# Editing a nanobody against Cas2

The target was the CRISPR-associated endoribonuclease Cas2 from a Thermoprotei archaeon.

Target sequence: MLYLIIYDITEDKIRYRISQIIMDWGGERIQYSAFKIELEPEELNNLLLKLKTIIGHTRGRITAVPICAKDLEKIITLINNYNLPRKDIIL

Starting nanobody, numbered sequentially like the target: QVQLVESGGGLVQAGGSLRLSCAASGSISSKNNMGWYRQAPGKQRELVAAIGPRGGTGYADSVKGRFTISRDNAKNTVYLQMNSLKPGDTAVYYCNLFLFSPLRREDYWGQGTQVTVSS

Predicted structure:
Amino acid sequence: MLYLIIYDITEDKIRYRISQIIMDWGGERIQYSAFKIELEPEELNNLLLKLKTIIGHTRGRITAVPICAKDLEKIITLINNYNLPRKDIIL
Amino acid sequence: QVQLVESGGGLVQAGGSLRLSCAASGSISSKNNMGWYRQAPGKQRELVAAIGPRGGTGYADSVKGRFTISRDNAKNTVYLQMNSLKPGDTAVYYCNLFLFSPLRREDYWGQGTQVTVSS
């Protein structure tokens, strides 16, 4: 199942670490704090457990939205003077 | 309604081991996650380990490699094996049952069990 993972995490080091874990699990970045990922529902639960232990006391939220491949291809994006961050930049 | 009962806390010397248990009873969702939190005096309660309904786990960095979370679904019981204990592990340990689900479900908590690690 395809998921769109969106997060808003206040502490920079935690936010960076979360992005690295999502990428390690096969996530593809689509915006600074948004990824698409293909996971089974149980695998998503396991990912969220790991992220929860990383977030600790940090204020923030993570939302995972299941999306079918056809609807994913229909996503509309307005891009204005924007490039995705390089891998080595902390977000 | 869910009730959680912790056991296994106590006093142990640094380098020692303890095993915490938490038995859950009541109307338990098949999608439940279980976790162990700890709270030292003057500090915020922190999640140290969590386990999913089919055994996926997560650990805080401070306990990785030393603590192991496991569950026995037949007994609705979660365990925390704590090895290589340090004085900094001294805290009240709380069992928690929770879901990653839409906003209106509340977490369930146990009463806590004291763990004291002497130097």

None of these binders was made or tested, so every structure and outcome is a prediction.

## CDR contacts along the target helix

The first step, N33E+G56R+G58R+F98L, looked like a far worse binder than the starting baseline in the prediction. Binder Asn33 had hydrogen-bonded to target Asn45 and rested on target Leu49, while binder Phe98 had covered target Leu49 and Lys52. The variant could not be placed reliably. Adding three charged side chains around a leucine may have been costly, but no single edit could be blamed.

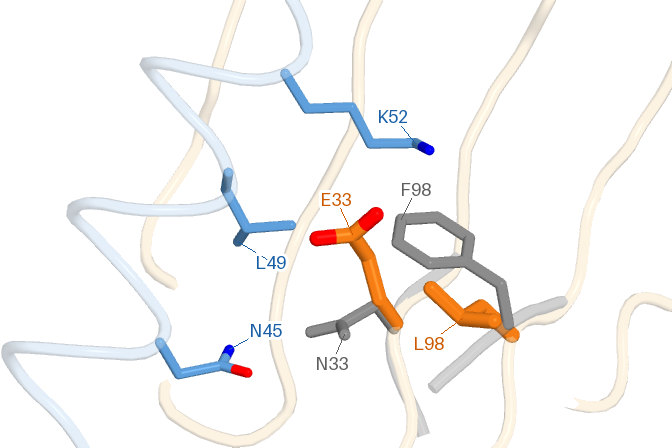
N33E and F98L are overlaid on the earlier pose, with old side chains gray, new ones orange, and target Asn45, Leu49 and Lys52 blue. Dashes in these pictures mark polar contacts in a single prediction; the text goes by what most predictions agree on, which may be fewer bonds.

The next step, N33S+A50P+I51S+G56S, was predicted to give a much poorer binder. It shortened binder Asn33 and changed three CDR2 residues that had only grazed target Leu49. No dependable pose emerged. Proline removes a backbone hydrogen-bond donor, so distortion of the strand leading into CDR2 was one possible cause.

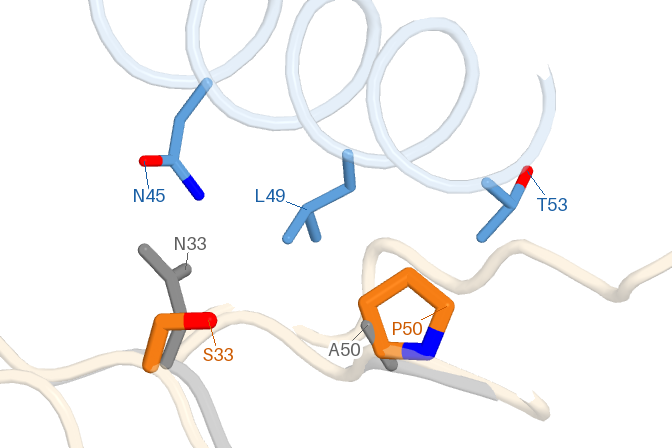
N33S and A50P are laid onto the earlier pose beside target Asn45, Leu49 and Thr53.

Introducing A50P+T57D+G58Y+F100R sharply lowered predicted binding. Binder Phe100 had lain across target Asn45, Leu48, Leu49 and Lys52, and binder Thr57 had made a backbone hydrogen bond with target Lys50. The new contacts were uncertain, although arginine seemed a poor substitute for a nonpolar ring against two leucines.

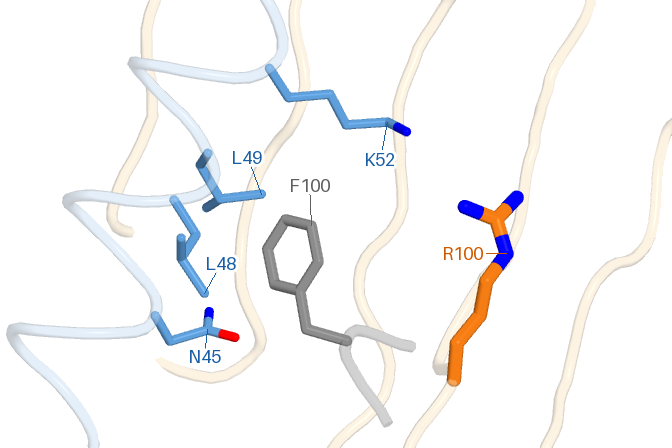
F100R is superimposed on the earlier pose near target Asn45, Leu48, Leu49 and Lys52.

According to the model, G52N+F100Y likely diminished binding greatly. Binder Gly52, which had skimmed target Asn45 and Leu49, gained a polar side chain, and the ring at binder position 100 gained a hydroxyl. Either addition might have crowded the helix, but without a trustworthy pose the cause stayed open.

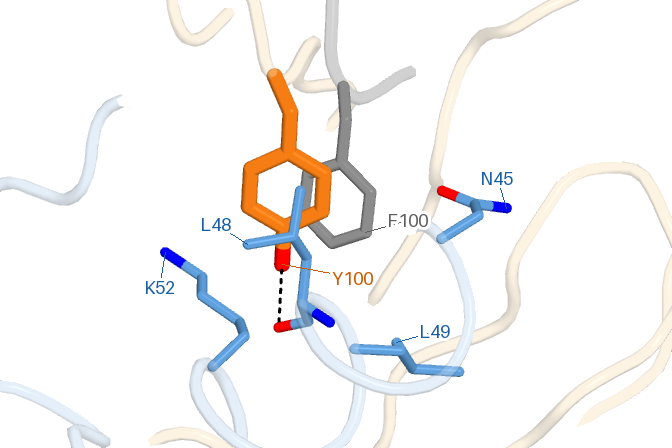
F100Y is shown with target Asn45, Leu48, Leu49 and Lys52.

When N33F+G56V+Y59I+F100T entered the baseline, computed binding declined steeply. The edits removed both the binder amide that had bonded to target Asn45 and the ring that had covered target Leu48 and Leu49. Those losses plausibly explained why the variant found no convincing position on the target.

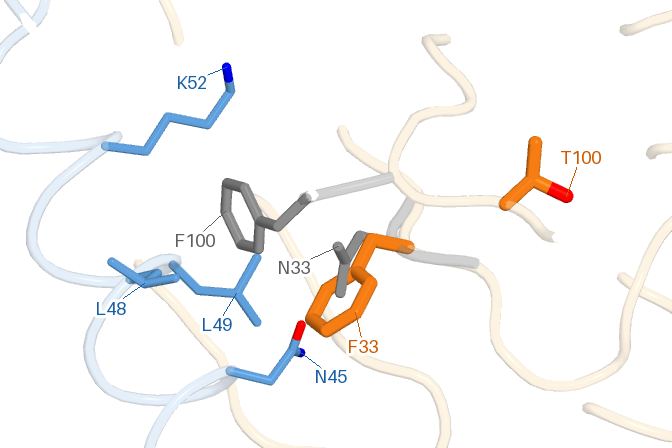
N33F and F100T are overlaid on the earlier pose with target Asn45, Leu48, Leu49 and Lys52.

The Y59M+F100I variant looked far weaker than the baseline in the model. Binder Tyr59 had made a backbone hydrogen bond with target Thr53, and the new pose was too uncertain to show its fate. Isoleucine kept binder position 100 nonpolar, hinting that the flat shape of phenylalanine also mattered, though Y59M could have contributed.

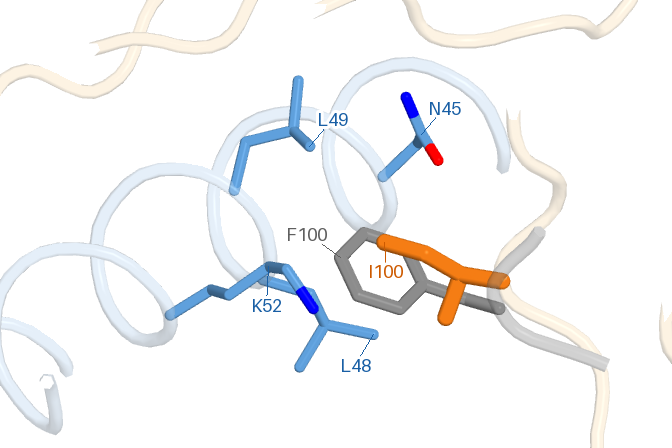
F100I appears beside target Asn45, Leu48, Leu49 and Lys52.

## CDR2 positions 52 to 59

The step G56T+T57R was predicted to yield a worse binder. Binder Gly56 had hardly reached the target, whereas Thr56 hydrogen-bonded to target Asn46 and pressed against it and Lys50. Binder Arg57 kept the backbone bond to that lysine. Elsewhere, binder Ala50 gained contact with target Leu49, but binder Phe98 lost it, and binder Gln44 left target His57. Placing arginine near a lysine may have offset the new packing.

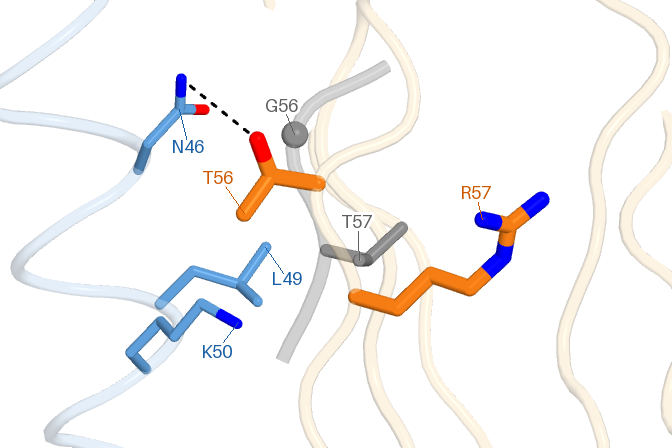
G56T and T57R are shown with target Asn46, Leu49 and Lys50.

Introducing T57Y+Y59S left predicted binding about the same, and the starting design remained the baseline. Both positions kept their backbone hydrogen bonds, to target Lys50 and Thr53 respectively, which probably explained their tolerance of such different side chains. The salt bridge from binder Arg54 to target Glu42 disappeared without an evident net cost.

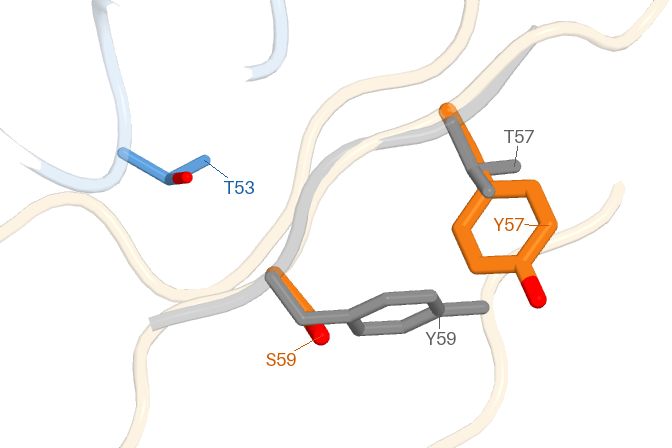
T57Y and Y59S are drawn near target Thr53.

By the model's account, G52A+R54G+G56V+L99R likely enhanced binding, and this variant became the baseline. Binder Val56 settled against target Asn46 and Lys50, while binder Ala52 only brushed the helix and binder Arg99 made no lasting contact. Binder Gly54 gave up the salt bridge to target Glu42. Packing on target His57 passed from binder Gln44 to Glu46, and on target Leu49 from binder Phe98 to Ala50.

Valine's added nonpolar surface was a plausible contributor, but it was not isolated. The same edit had not rescued the earlier variant carrying N33F and F100T.

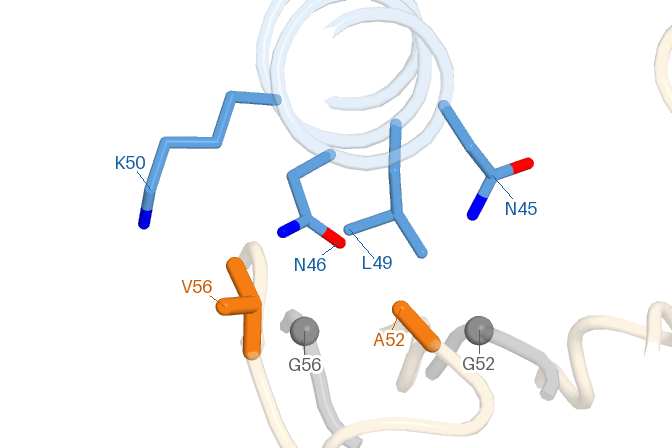
G56V and G52A are shown against target Asn45, Asn46, Leu49 and Lys50.

## The far side of CDR3

When L103Y+R105I was added, predicted binding improved, and both edits were carried forward. Neither original residue had held a steady target contact. Binder Tyr103 still had none, but binder Ile105 now leaned on target Lys52. Lysine has a hydrocarbon stem beneath its charged tip, so isoleucine may have helped by covering that stem while also removing a nearby positive charge.

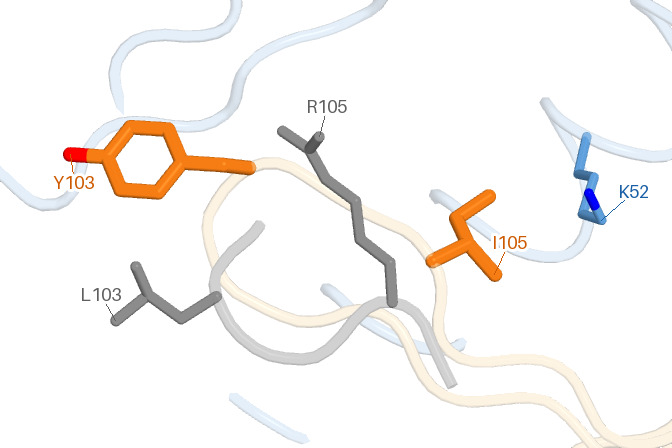
R105I and L103Y are shown with target Lys52, with the old binder laid onto the new pose.

## The surface facing target Leu49, Lys50 and Thr53

The A52S+G58P variant looked like a far worse binder than this baseline in the prediction. Light contacts gave way to closer ones: binder Ser52 hydrogen-bonded to target Asn46, and binder Pro58 pressed on target Leu49, Lys50 and Thr53. However, the backbone bond between binder Thr57 and target Lys50 was lost. The added atoms may have displaced a closely fitting strand.

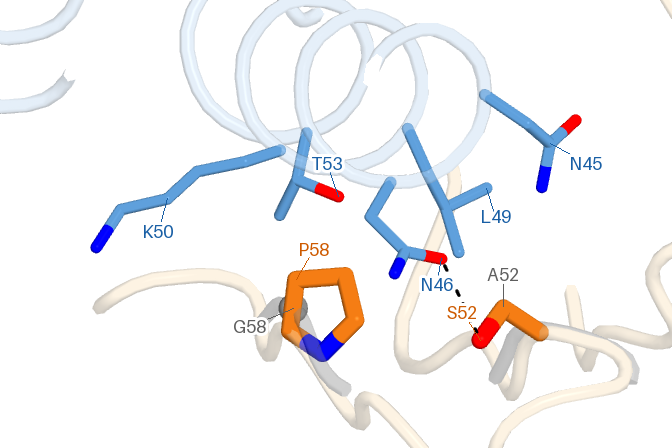
G58P and A52S appear with target Asn45, Asn46, Leu49, Lys50 and Thr53.

For N33G+A50T+G58L+F100Y, the computed verdict was a much worse binder. All four original residues had touched target Leu49, binder Gly58 only lightly, and binder Asn33 had also bonded to target Asn45. No reliable pose remained, perhaps because the leucine's surroundings had been reshaped on several sides at once.

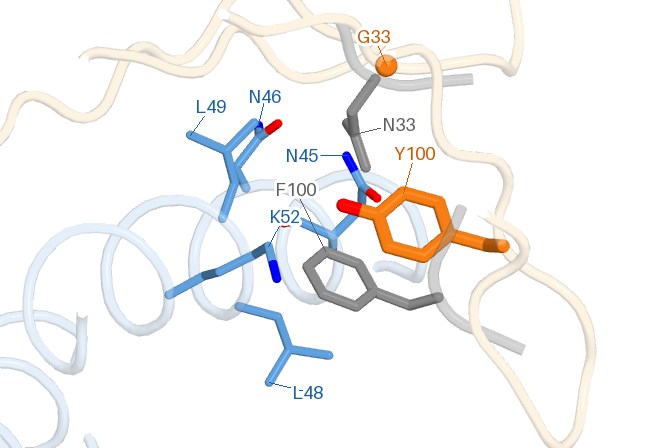
F100Y and N33G are overlaid on the earlier pose near target Asn45, Leu48, Leu49 and Lys52.

Introducing A52G+G58D greatly lowered modelled binding. Binder position 52 still only skimmed the helix, while binder Asp58 gained a salt bridge to target Lys50 and a hydrogen bond to target Thr53. Binder Arg45 also gained a backbone bond with target His57. Against this, binder Thr57 lost its backbone bond, binder Leu47 left target Lys52, and binder Lys64 approached the like charge of target Lys50. The new bonds may not have repaid the cost of stripping water from a carboxylate in a tight space.

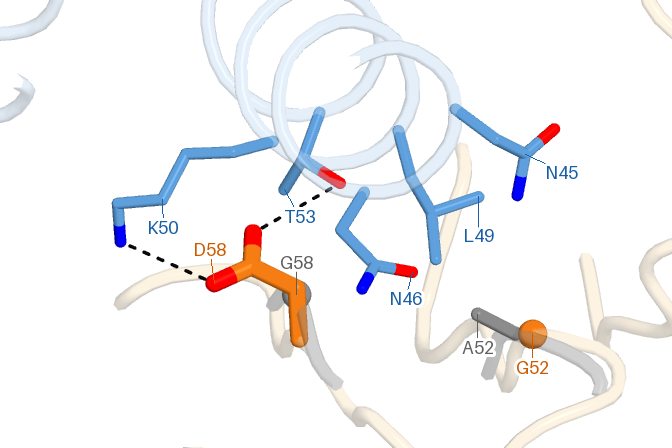
G58D and A52G are drawn with target Asn45, Asn46, Leu49, Lys50 and Thr53.

The model indicated that G58T+F100W likely weakened binding severely. Binder Trp100 kept the old ring's partners and added a hydrogen bond to target Asn45. Binder Thr58 lay against target Leu49 and Thr53, bonding to the latter. Again binder Thr57 lost its bond to target Lys50, and binder Lys64 drew near that lysine, suggesting that the larger side chains had shifted the fit.

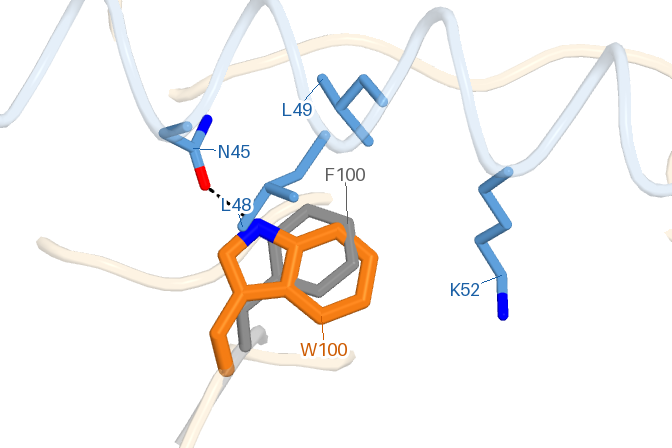
F100W is shown against target Asn45, Leu48, Leu49 and Lys52.

When A52P+G58L+Y59F+F100H was introduced, predicted binding fell far below the baseline. The three CDR2 residues had made only glancing contacts, whereas binder Phe100 had covered target Leu48 and Leu49. The complex could not be modelled with confidence. A smaller, more polar ring and a stiffer, bulkier CDR2 were both possible causes.

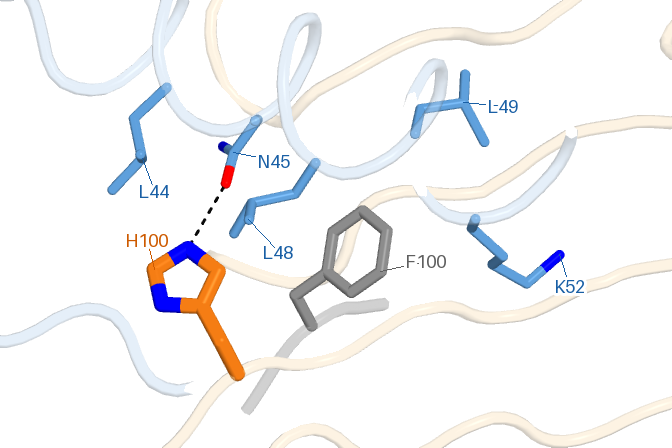
F100H appears with target Leu44, Asn45, Leu48, Leu49 and Lys52.

## CDR2 and CDR3 across the helical face

The G54K+G58A+I105P+E106D variant looked like a worse binder in the model. Binder Lys54 restored a salt bridge to target Glu42, and binder Ala58 met target Leu49 as binder Ala50 lost it. Binder Pro105 gave up isoleucine's contact with target Lys52, while binder Asp106 stayed off the target. Target Lys50 again lost its bond to binder Thr57 and gained binder Lys64 as a neighbour. Even a methyl at binder position 58 may have been too much, although I105P offered another explanation.

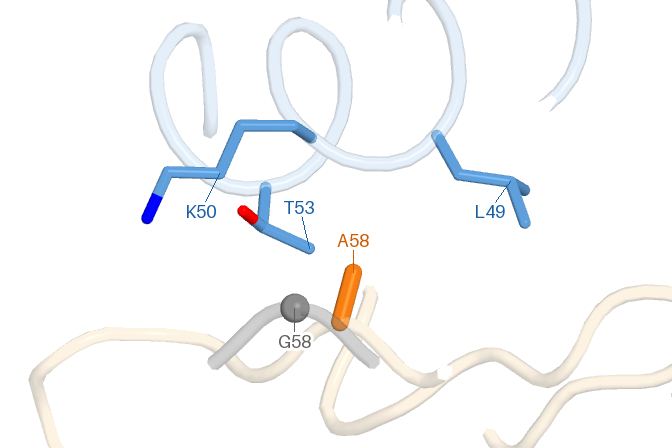
G58A is drawn beside target Leu49, Lys50 and Thr53.

The step G54R+T57A+G58N+F100Y was computed to give a far poorer binder. Binder Arg54 regained its salt bridge to target Glu42, and binder Asn58 reached target Lys50 and Thr53. Yet binder Ala57 held no steady contact, binder Ala50 left target Leu49, and binder Tyr100 retained only target Leu48. Lost nonpolar packing probably outweighed the recovered charge pair.

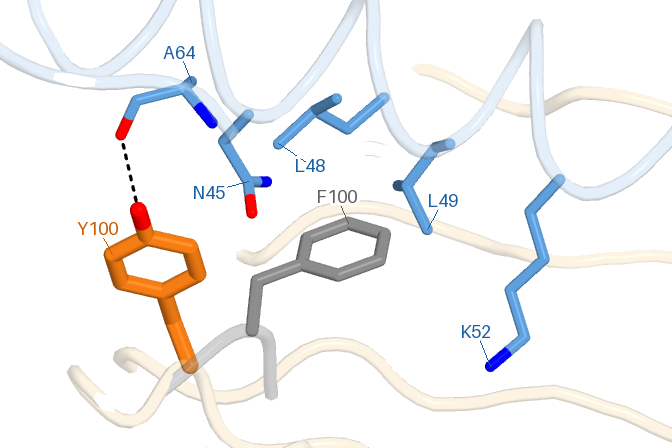
F100Y is shown near target Asn45, Leu48, Leu49, Lys52 and Ala64.

Introducing V56F+S101L+R104Y+D107E raised predicted binding, making this the new baseline. Binder Phe56 kept valine's contacts with target Asn46 and Lys50 and extended to target Trp25 and Leu49. The three CDR3 positions had no steady target contact before or after, so the broader aromatic packing was the likeliest explanation, though no step isolated it.

Here too, binder Thr57 lost its backbone bond and binder Lys64 approached target Lys50. Those changes were therefore compatible with a gain and probably did not explain the earlier losses on their own.

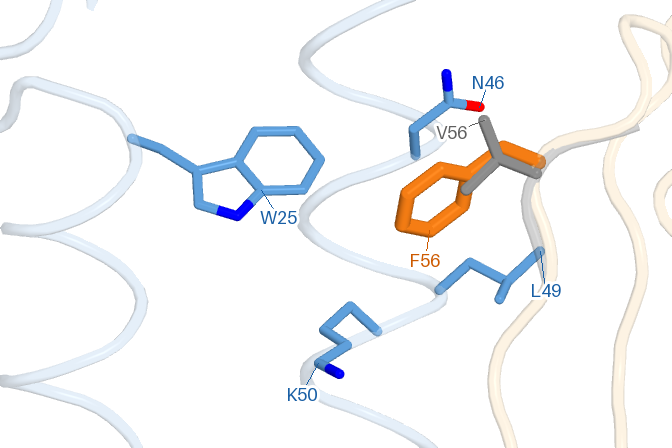
V56F appears with target Trp25, Asn46, Leu49 and Lys50.

Judging from the model, A52P+F56I+G58D+F100V likely reduced binding drastically, and the baseline was kept. Smaller, branched side chains replaced the binder rings that had reached target Trp25 and Leu48 and shared target Leu49. Proline and aspartate entered positions that had only grazed the helix. No credible pose was available to separate these effects.

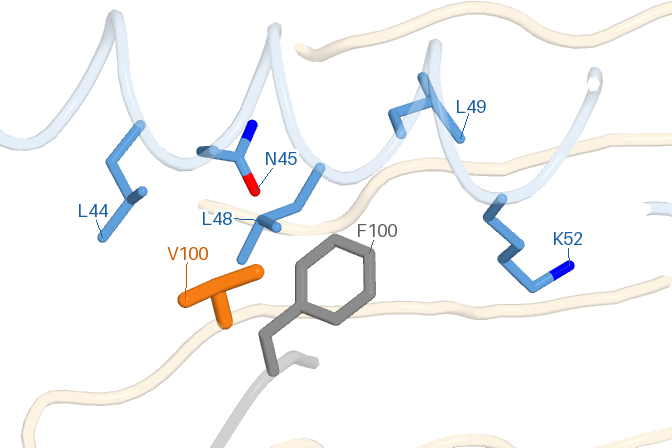
F100V is drawn with target Leu44, Asn45, Leu48, Leu49 and Lys52.

## The whole interface

The best design carried G52A+R54G+G56F+L99R+S101L+L103Y+R104Y+R105I+D107E. It was predicted to bind far better than the start, with a confidently modelled interface.

Final sequence: QVQLVESGGGLVQAGGSLRLSCAASGSISSKNNMGWYRQAPGKQRELVAAIAPGGFTGYADSVKGRFTISRDNAKNTVYLQMNSLKPGDTAVYYCNLFRFLPYYIEEYWGQGTQVTVSS

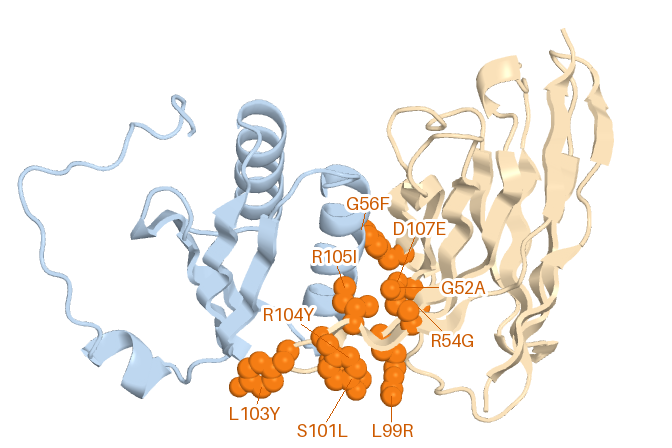
The final complex is shown with the target pale blue, the binder pale orange, and side chains that differ from the start as orange spheres.

The predictions favored nonpolar cover around target Leu49, supplied by binder Ala50, Phe56, Phe98 and Phe100, with binder Asn33 adding a hydrogen bond to target Asn45. The framework extended this patch: binder Leu47 lay on target Lys52 and Thr53, binder Gln44 and Glu46 met target His57, and binder Asp61 paired with target Arg17.

Binder position 56 appeared to have room for a large hydrophobic side chain, with phenylalanine reaching target Trp25. Isoleucine at binder position 105 also accompanied a gain, although its contact with target Lys52 was not among those of the final interface. The salt bridge from binder position 54 seemed dispensable.

The predictions favored keeping binder Gly58 and Phe100, since every variant that changed either fared worse, as did those changing binder Asn33 or Ala50, though always alongside other edits. They argued against proline in CDR2, against polar or smaller replacements for Phe100, and against adding a side chain at position 58, even one that formed a new hydrogen bond or salt bridge.